# A nanobody against a Mesorhizobium winged helix-turn-helix regulator

A glutamate stands out at this site, a negative charge on a helix otherwise rich in leucine, isoleucine and uncharged polar residues. It belongs to the target, a winged helix-turn-helix transcriptional regulator from an unclassified Mesorhizobium, possibly just one domain of it. All structures and binding effects here are computed predictions, not experimental measurements.

Target: MLTLTLRRLERDGLVKRTAYPTIPLKVEYELTEMGHSLIQPLEALSSWGQQNRSAIEASRRDYDRDVAAGS

Starting nanobody: QVQLQESGGGLVQAGSSLRLACAATGSIFAILRMGWYRQAPGKQRGMVAIIRYDGSANYADSVKGRFTISRDNAKNTVYLQMNSLKPEDTATYYCHAVALTITGEELVQDDYWGQGTQVTVSS

The predicted pose of the binder on its target:
């Protein structure tokens, strides 16, 4: 449900990216110390999203219908 | 993707104990929360016990003092020790996890459910 860009998280110091010079290129990510503190807010946001799932899905259907009609 | 596999259910007499296990496998970056929910026929699925990223646990009032959730981080596995079982504990027990996975250059948060394991407590 929730999607975060790894490059933005790296730029913000929330994940550490490690690239290994292999073929093919291997890239690994891990949470920084500050990144671990993001887990609790993400957990809370997940709970909120689950509680509101039906309303969000209804809003998405209305939006997608209106965009298709106005295109 | 994350797969959750439950085990340890069965038929027991009231007063007995059971230990449920749930193993998480797949492309897991981090597990934010894991736990157990249960559903009896004709009822809504309800929380039984959860364990959070920081190791803290929450329990439904109906199981406090009888059930204990624990975690083995090396195995991505949670356990539910169920003591002093009552007929009212009869239900299908589902493992649930909120996890982060990596897909391409994105970190994706989603929730996952197991197939469920039956616990039946007879008088």
């Amino acid at each position: 449900m929730l999607t975060l860009t790894l490059r933005r998280l790296e730029r913000d110091g929330l994940v550490k990216r490690t690239a290994y010079p292999t073929i093919p290129l291997k890239v690994e990510y891990e949470l920084t110390e500050m990144g671990h503190s993001l887990i609790q807010p993400l957990e809370a946001l997940s709970s909120w999203g689950q509680q509101n799932r039906s309303a969000i899905e209804a809003s998405r259907r209305d939006y997608d219908r209106d965009v298709a009609a106005g295109s | 993707q994350v797969q959750l596999q439950e085990s340890g259910g069965g038929l027991v007499q009231a007063g007995s104990s059971l230990r449920l296990a749930c193993a998480a496998t797949g492309s897991i970056f981090a597990i934010l929360r894991m736990g157990w929910y249960r559903q009896a026929p004709g009822k809504q699925r309800g929380m039984v016990a959860i364990i959070r990223y920081d190791g803290s646990a929450n329990y439904a009032d109906s199981v406090k003092g009888r059930f204990t959730i624990s975690r083995d981080n090396a195995k991505n596995t949670v356990y539910l020790q169920m003591n002093s079982l009552k007929p009212e504990d009869t239900a299908t027990y589902y493992c649930h996890a909120v996890a982060l996975t990596i897909t391409g250059e994105e970190l994706v948060q989603d929730d996952y459910w197991g197939q469920g394991t039956q616990v039946t407590v007879s008088s």

Numbering runs sequentially along each chain, not by an antibody scheme. The glutamate is the target's Glu43, which forms salt bridges with the binder's Arg33 in CDR1 and Arg52 in CDR2. CDR3 pairs backbone to backbone with the target's Leu2, Leu4 and Leu6. Each trial modifies the incumbent, the best design so far, and is compared with it.

## Trial 1: R52P

With R52P in CDR2, predicted affinity decreases. The binder's Arg52 lies against the target's Glu43 and pairs with its charge. Proline cannot supply that charge and also constrains the backbone. Either could matter, but the variant has no reliable pose to inspect.

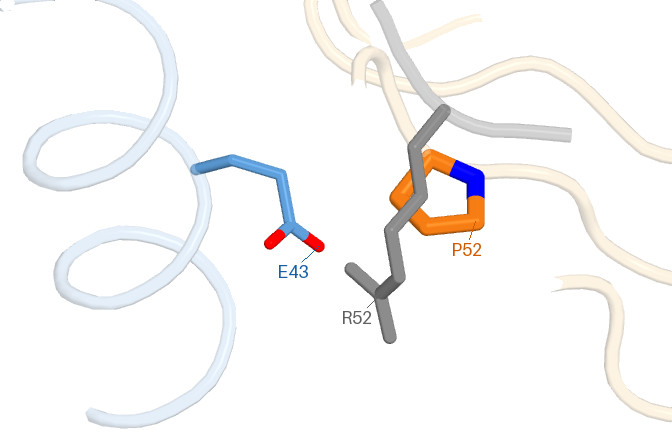
R52P beside the target's Glu43, with the old side chain gray, the new one orange and target residues blue. Throughout, dashed lines are the polar contacts of just the one model drawn; a bond that most other predictions lack is treated as absent in the text.

## Trial 2: F29M

F29M leaves predicted affinity about the same. Methionine covers the target's Tyr29, Glu30 and Leu31 as phenylalanine does, suggesting this CDR1 position needs no aromatic ring. The binder's Glu105 gains a hydrogen bond to that tyrosine, while its Ile102 and Gln109 lose contacts. Phe29 stays.

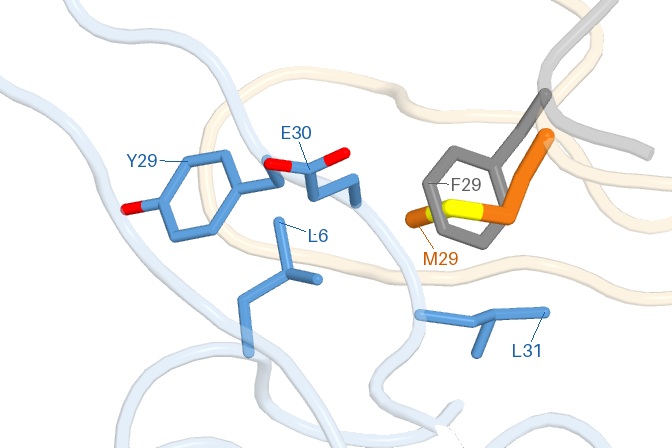
F29M with the target's Leu6, Tyr29, Glu30 and Leu31.

## Trial 3: G104Y/V108W

The G104Y/V108W variant is expected to be a weaker binder. In CDR3, Gly104 only grazes the target's Leu6, and Val108 its Leu2 and Thr3. Large rings might disturb the loop's backbone pairing, but no dependable complex emerges, and neither change can be singled out.

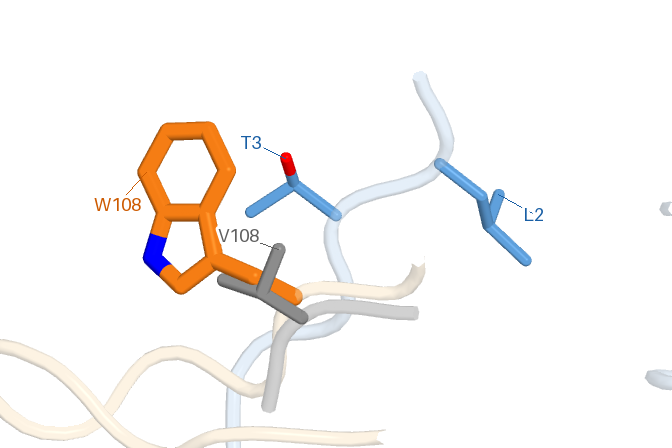
V108W near the target's Leu2 and Thr3.

## Trial 4: Q109E

Q109E is predicted to boost binding and becomes the incumbent. This CDR3 residue keeps its backbone pairing with the target's Leu2, gives up its contacts with Leu42, and gains hydrogen bonds to Ser46 and the Leu2 backbone. A carboxylate is a good acceptor for hydroxyl and backbone NH groups.

The binder's Arg33 also gains hydrogen bonds to the target's Ser46 and Gln50. This polar network seems to outweigh the hydrophobic packing lost by the binder's Leu32 and Leu100.

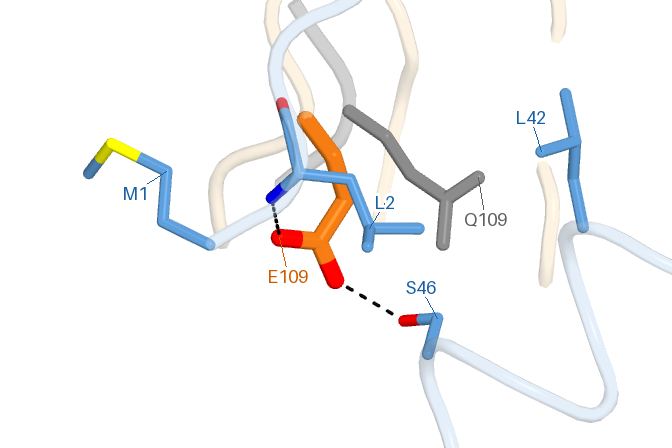
Q109E with the target's Met1, Leu2, Leu42 and Ser46.

## Trial 5: L32W

L32W is predicted to diminish binding sharply. The binder's Leu32, in CDR1, rests against the target's Glu43, beside the salt bridges. An indole is probably too bulky there, though without a credible pose the clash remains an inference.

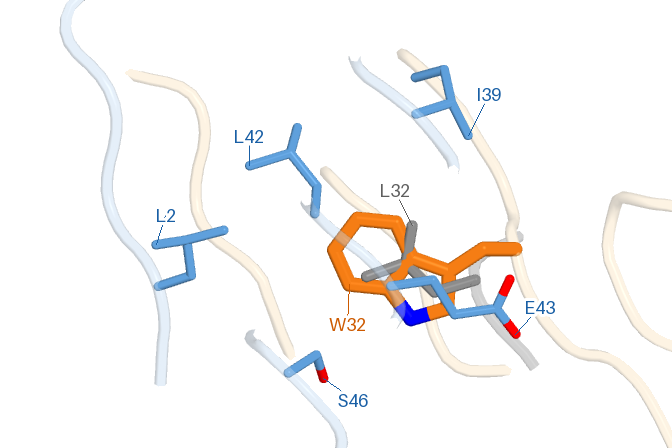
L32W among the target's Leu2, Ile39, Leu42, Glu43 and Ser46.

## Trial 6: R52L/Y53R/L107V

For R52L/Y53R/L107V, predicted affinity decreases greatly, and the complex cannot be modelled with confidence. The binder loses a salt bridge to the target's Glu43, swaps the ring on Ile39 for a charge, and shortens the side chain on Leu6. Any of these could contribute.

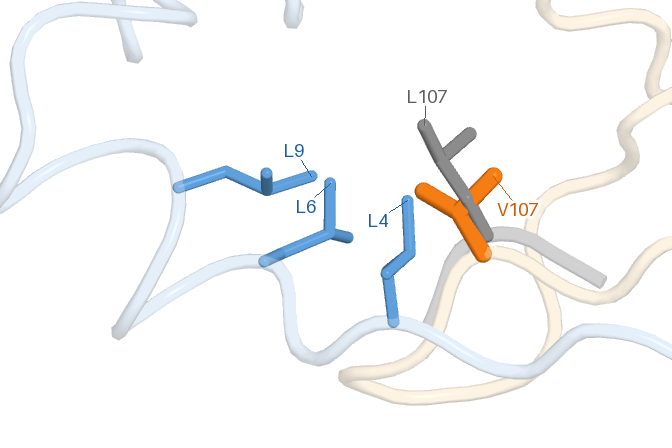
L107V facing the target's Leu4, Leu6 and Leu9.

## Trial 7: L107M

L107M makes little difference to predicted binding. Methionine keeps the CDR3 backbone bond to the target's Leu4 and extends the packing from Leu6 to Leu4 and Leu9, while the binder's Arg33 loses its packing against Ser47. The leucine patch apparently accepts either hydrophobic side chain, and Leu107 remains.

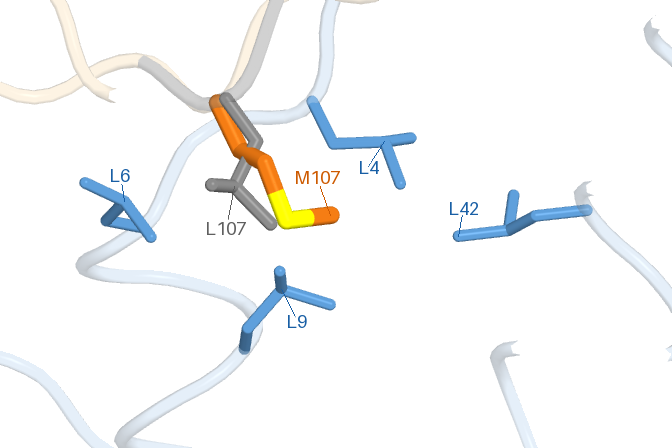
L107M with the target's Leu4, Leu6, Leu9 and Leu42.

## Trial 8: R33Q/E106F

R33Q/E106F is expected to give a much weaker binder. The binder's Arg33 ties the target's Glu43 to Ser46, Ser47 and Gln50, and glutamine lacks both its charge and reach. That is the likelier cause, but phenylalanine also replaces the glutamate on the target's Thr3, and no trustworthy pose results.

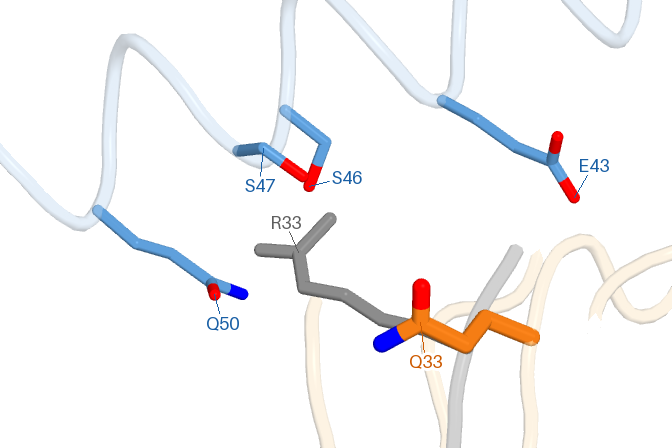
R33Q with the target's Glu43, Ser46, Ser47 and Gln50.

## Trial 9: L32R/D54E/L107E

Together, L32R/D54E/L107E are predicted to diminish binding severely, leaving no convincing pose. Charges replace the binder's leucines on the target's Glu43 and Leu6, and the acid against Gln40 lengthens. A carboxylate among leucines is costly to desolvate, though this trial cannot isolate that effect.

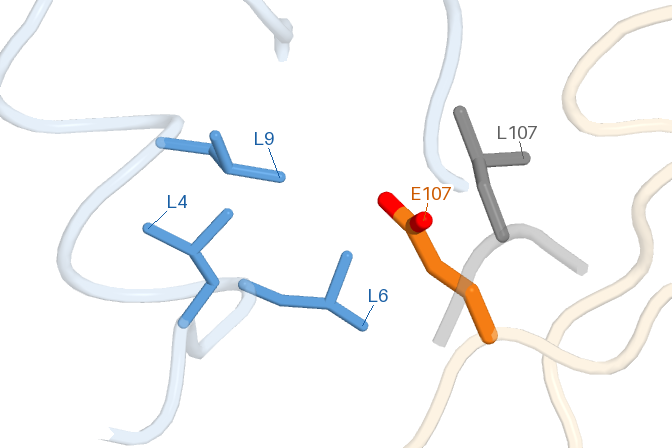
L107E against the target's Leu4, Leu6 and Leu9.

## Trial 10: D54G/T103R/E106D

With D54G/T103R/E106D, predicted affinity increases, and all three changes carry forward. In CDR2, Gly54 gives up the contact with the target's Gln40. In CDR3, Arg103 brushes the target's Met1 where threonine had no stable contact, Asp106 still rests on Thr3, and Leu107 reaches Leu9. These small shifts do not clearly explain the gain.

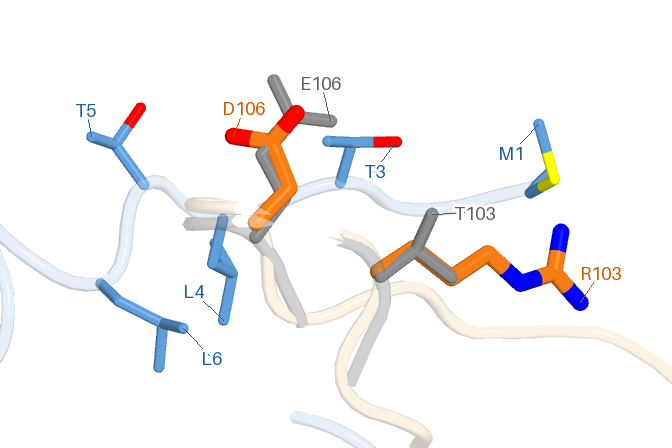
E106D and T103R near the target's Met1, Thr3, Leu4, Thr5 and Leu6.

## Trial 11: A30V/T101I

The A30V/T101I design is expected to be a stronger binder and takes over as incumbent. In CDR1, Val30 packs against the target's Ile39, which alanine hardly reaches, a natural hydrophobic match. Ile101, like threonine, makes no lasting target contact but could influence CDR3, where Leu107 gains the target's Leu4 and Glu109 its Met1. Credit belongs to the pair.

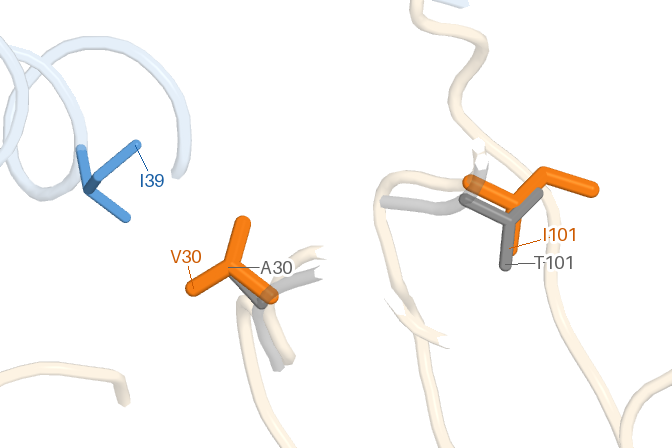
A30V and T101I, with the target's Ile39.

## Trial 12: F29Y/R33T/I102A

Predicted affinity decreases steeply with F29Y/R33T/I102A, and no pose is well supported. Threonine cannot span the binder's Arg33 network, alanine trims the side chain against the target's Leu6 and Tyr29, and tyrosine adds a hydroxyl near its Leu31. Their shares cannot be separated.

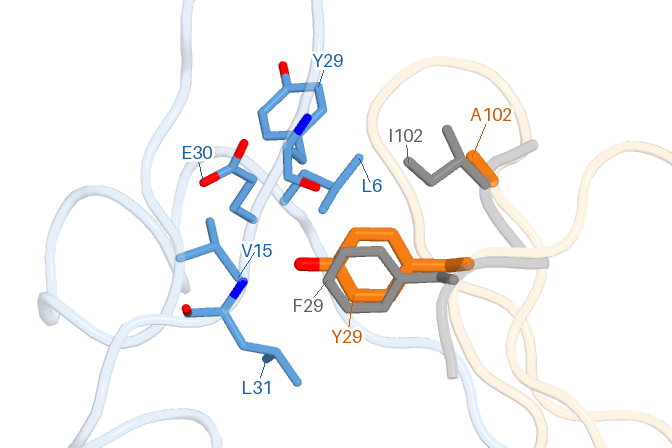
F29Y and I102A with the target's Leu6, Val15, Tyr29, Glu30 and Leu31.

## Trial 13: L32G/Y53F

L32G/Y53F is expected to make a far weaker binder. Glycine removes the side chain against the target's Glu43 and may loosen CDR1. Phenylalanine lacks the hydroxyl that presumably makes the binder's Tyr53 bond to the target's His36. No reliable pose shows which loss matters more.

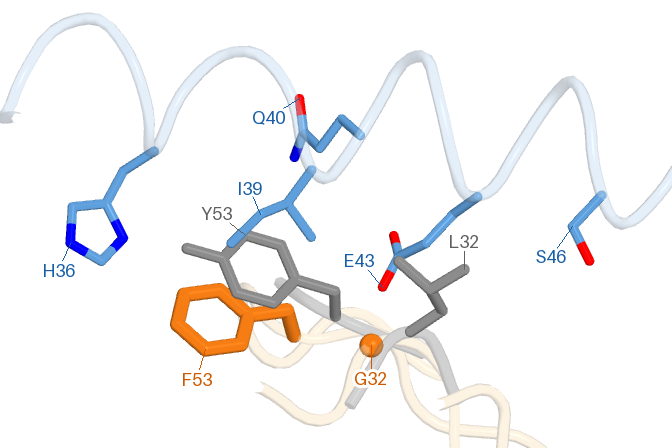
Y53F and L32G with the target's His36, Ile39, Gln40, Glu43 and Ser46.

## Trial 14: F29L/V30I/E109K

F29L/V30I/E109K is predicted to diminish binding greatly. The binder's Leu29 preserves phenylalanine's contacts, and Ile30 adds the target's Leu31 to Ile39. Lys109 keeps the backbone pairing with the target's Leu2 but loses Met1, Ser46 and the extra bond to Leu2, while the binder's Arg33 and Ile102 shed packing. The charge reversal is the natural suspect, since lysine cannot accept hydrogen bonds as glutamate does, but it is not tested alone.

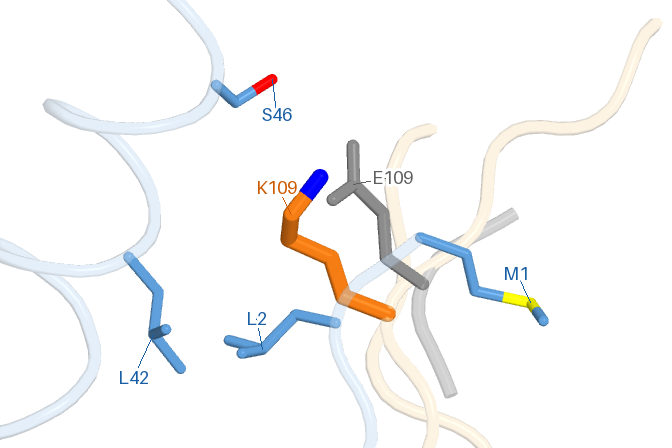
E109K with the target's Met1, Leu2, Leu42 and Ser46.

## Trial 15: G104Q

After G104Q, predicted affinity is essentially unchanged. Glutamine, like glycine, only skims the target's Leu6, and the binder's Leu107 loses its packing on Leu4. This CDR3 position seems to have room for a side chain without profiting from this one, so Gly104 stays.

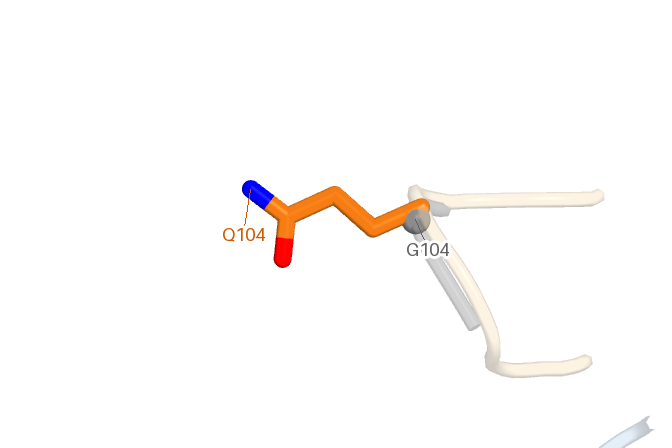
G104Q, with no target residue close enough to draw.

## Trial 16: F29Y/L100V

With F29Y/L100V, predicted affinity decreases markedly, and the pose becomes uncertain. The binder's Leu100 scarcely meets the target's Leu42, so its contacts explain little. Tyrosine's hydroxyl may fit poorly against the target's Tyr29 to Leu31 strand, consistent with trial 12, though valine could instead disturb CDR3.

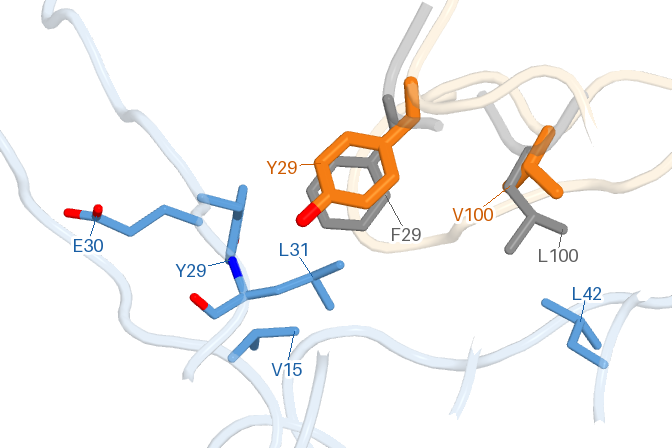
F29Y and L100V with the target's Val15, Tyr29, Glu30, Leu31 and Leu42.

## Trial 17: L32M/E109G

L32M/E109G is expected to yield a weaker binder. Met32 adds the target's Ile39 and Leu42 to its Glu43 contact, but Gly109 retains only the backbone pairing with Leu2. The binder's Arg33 also loses the target's Ser46, and Val30 loses Ile39. As in trial 4, the polar network appears to count for more than packing at position 32.

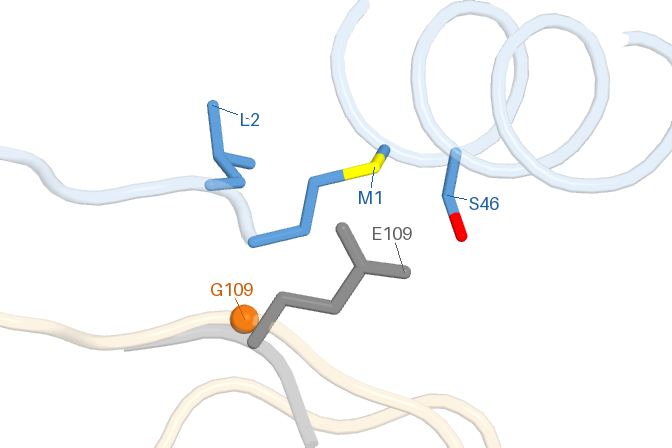
E109G beside the target's Met1, Leu2 and Ser46.

## Trial 18: R33Y/Y53N

R33Y/Y53N is predicted to diminish binding substantially. The binder's Tyr33 only brushes the residues arginine bonds to. Asn53 keeps the target's Ile39 and gains a backbone hydrogen bond to Glu43, but loses His36. The binder's Arg52 salt bridge disappears too, and leaving Glu43 without a charged partner plausibly outweighs new packing by the binder's Leu32.

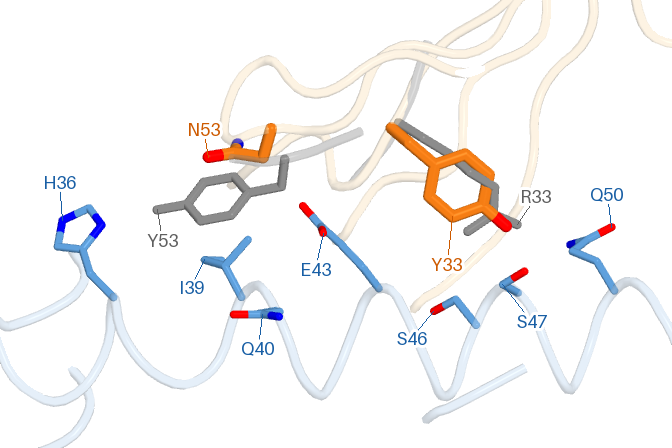
R33Y and Y53N with the target's His36, Ile39, Gln40, Glu43, Ser46, Ser47 and Gln50.

## The final design and what the target wants

The best design comes from trial 11 and carries A30V/D54G/T101I/T103R/E106D/Q109E. It is expected to be a much stronger binder than the start, with a moderately confident modelled interface.

Final nanobody: QVQLQESGGGLVQAGSSLRLACAATGSIFVILRMGWYRQAPGKQRGMVAIIRYGGSANYADSVKGRFTISRDNAKNTVYLQMNSLKPEDTATYYCHAVALIIRGEDLVEDDYWGQGTQVTVSS

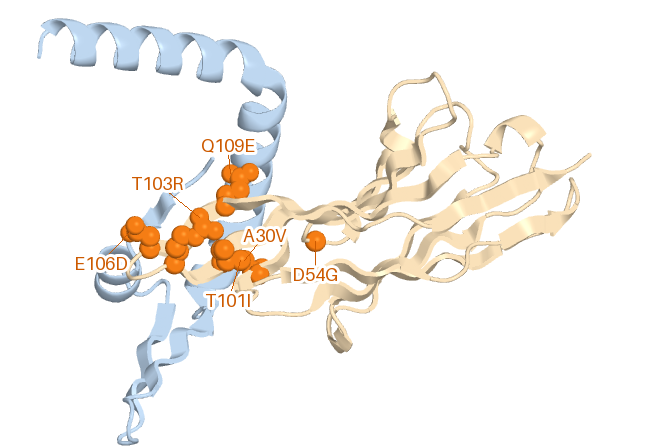
The final complex, with the target pale blue, the binder pale orange and side chains that differ from the start as orange spheres.

The predictions favor arginines at binder positions 33 and 52 around the target's Glu43, with Arg33 also bonding to Ser46, Ser47 and Gln50. They favor glutamate at binder position 109, linking the target's Leu2 backbone to Ser46, and a CDR3 that pairs along Leu2, Leu4 and Leu6.

Around this polar core, the models prefer moderate hydrophobic side chains on the binder: phenylalanine or methionine at 29 on the target's Tyr29 to Leu31, valine at 30 on Ile39, leucine at 32 beside Glu43, isoleucine at 102 on Leu6 and Tyr29, and leucine or methionine at 107 on the leucine patch. The binder's Tyr53 serves both His36 and Ile39.

The clearest things to avoid are tryptophan at 32 and proline at 52. On evidence from combined changes only, the predictions also disfavor replacing Arg33 or Tyr53, tyrosine at 29, a charge at 107, and lysine or glycine at 109.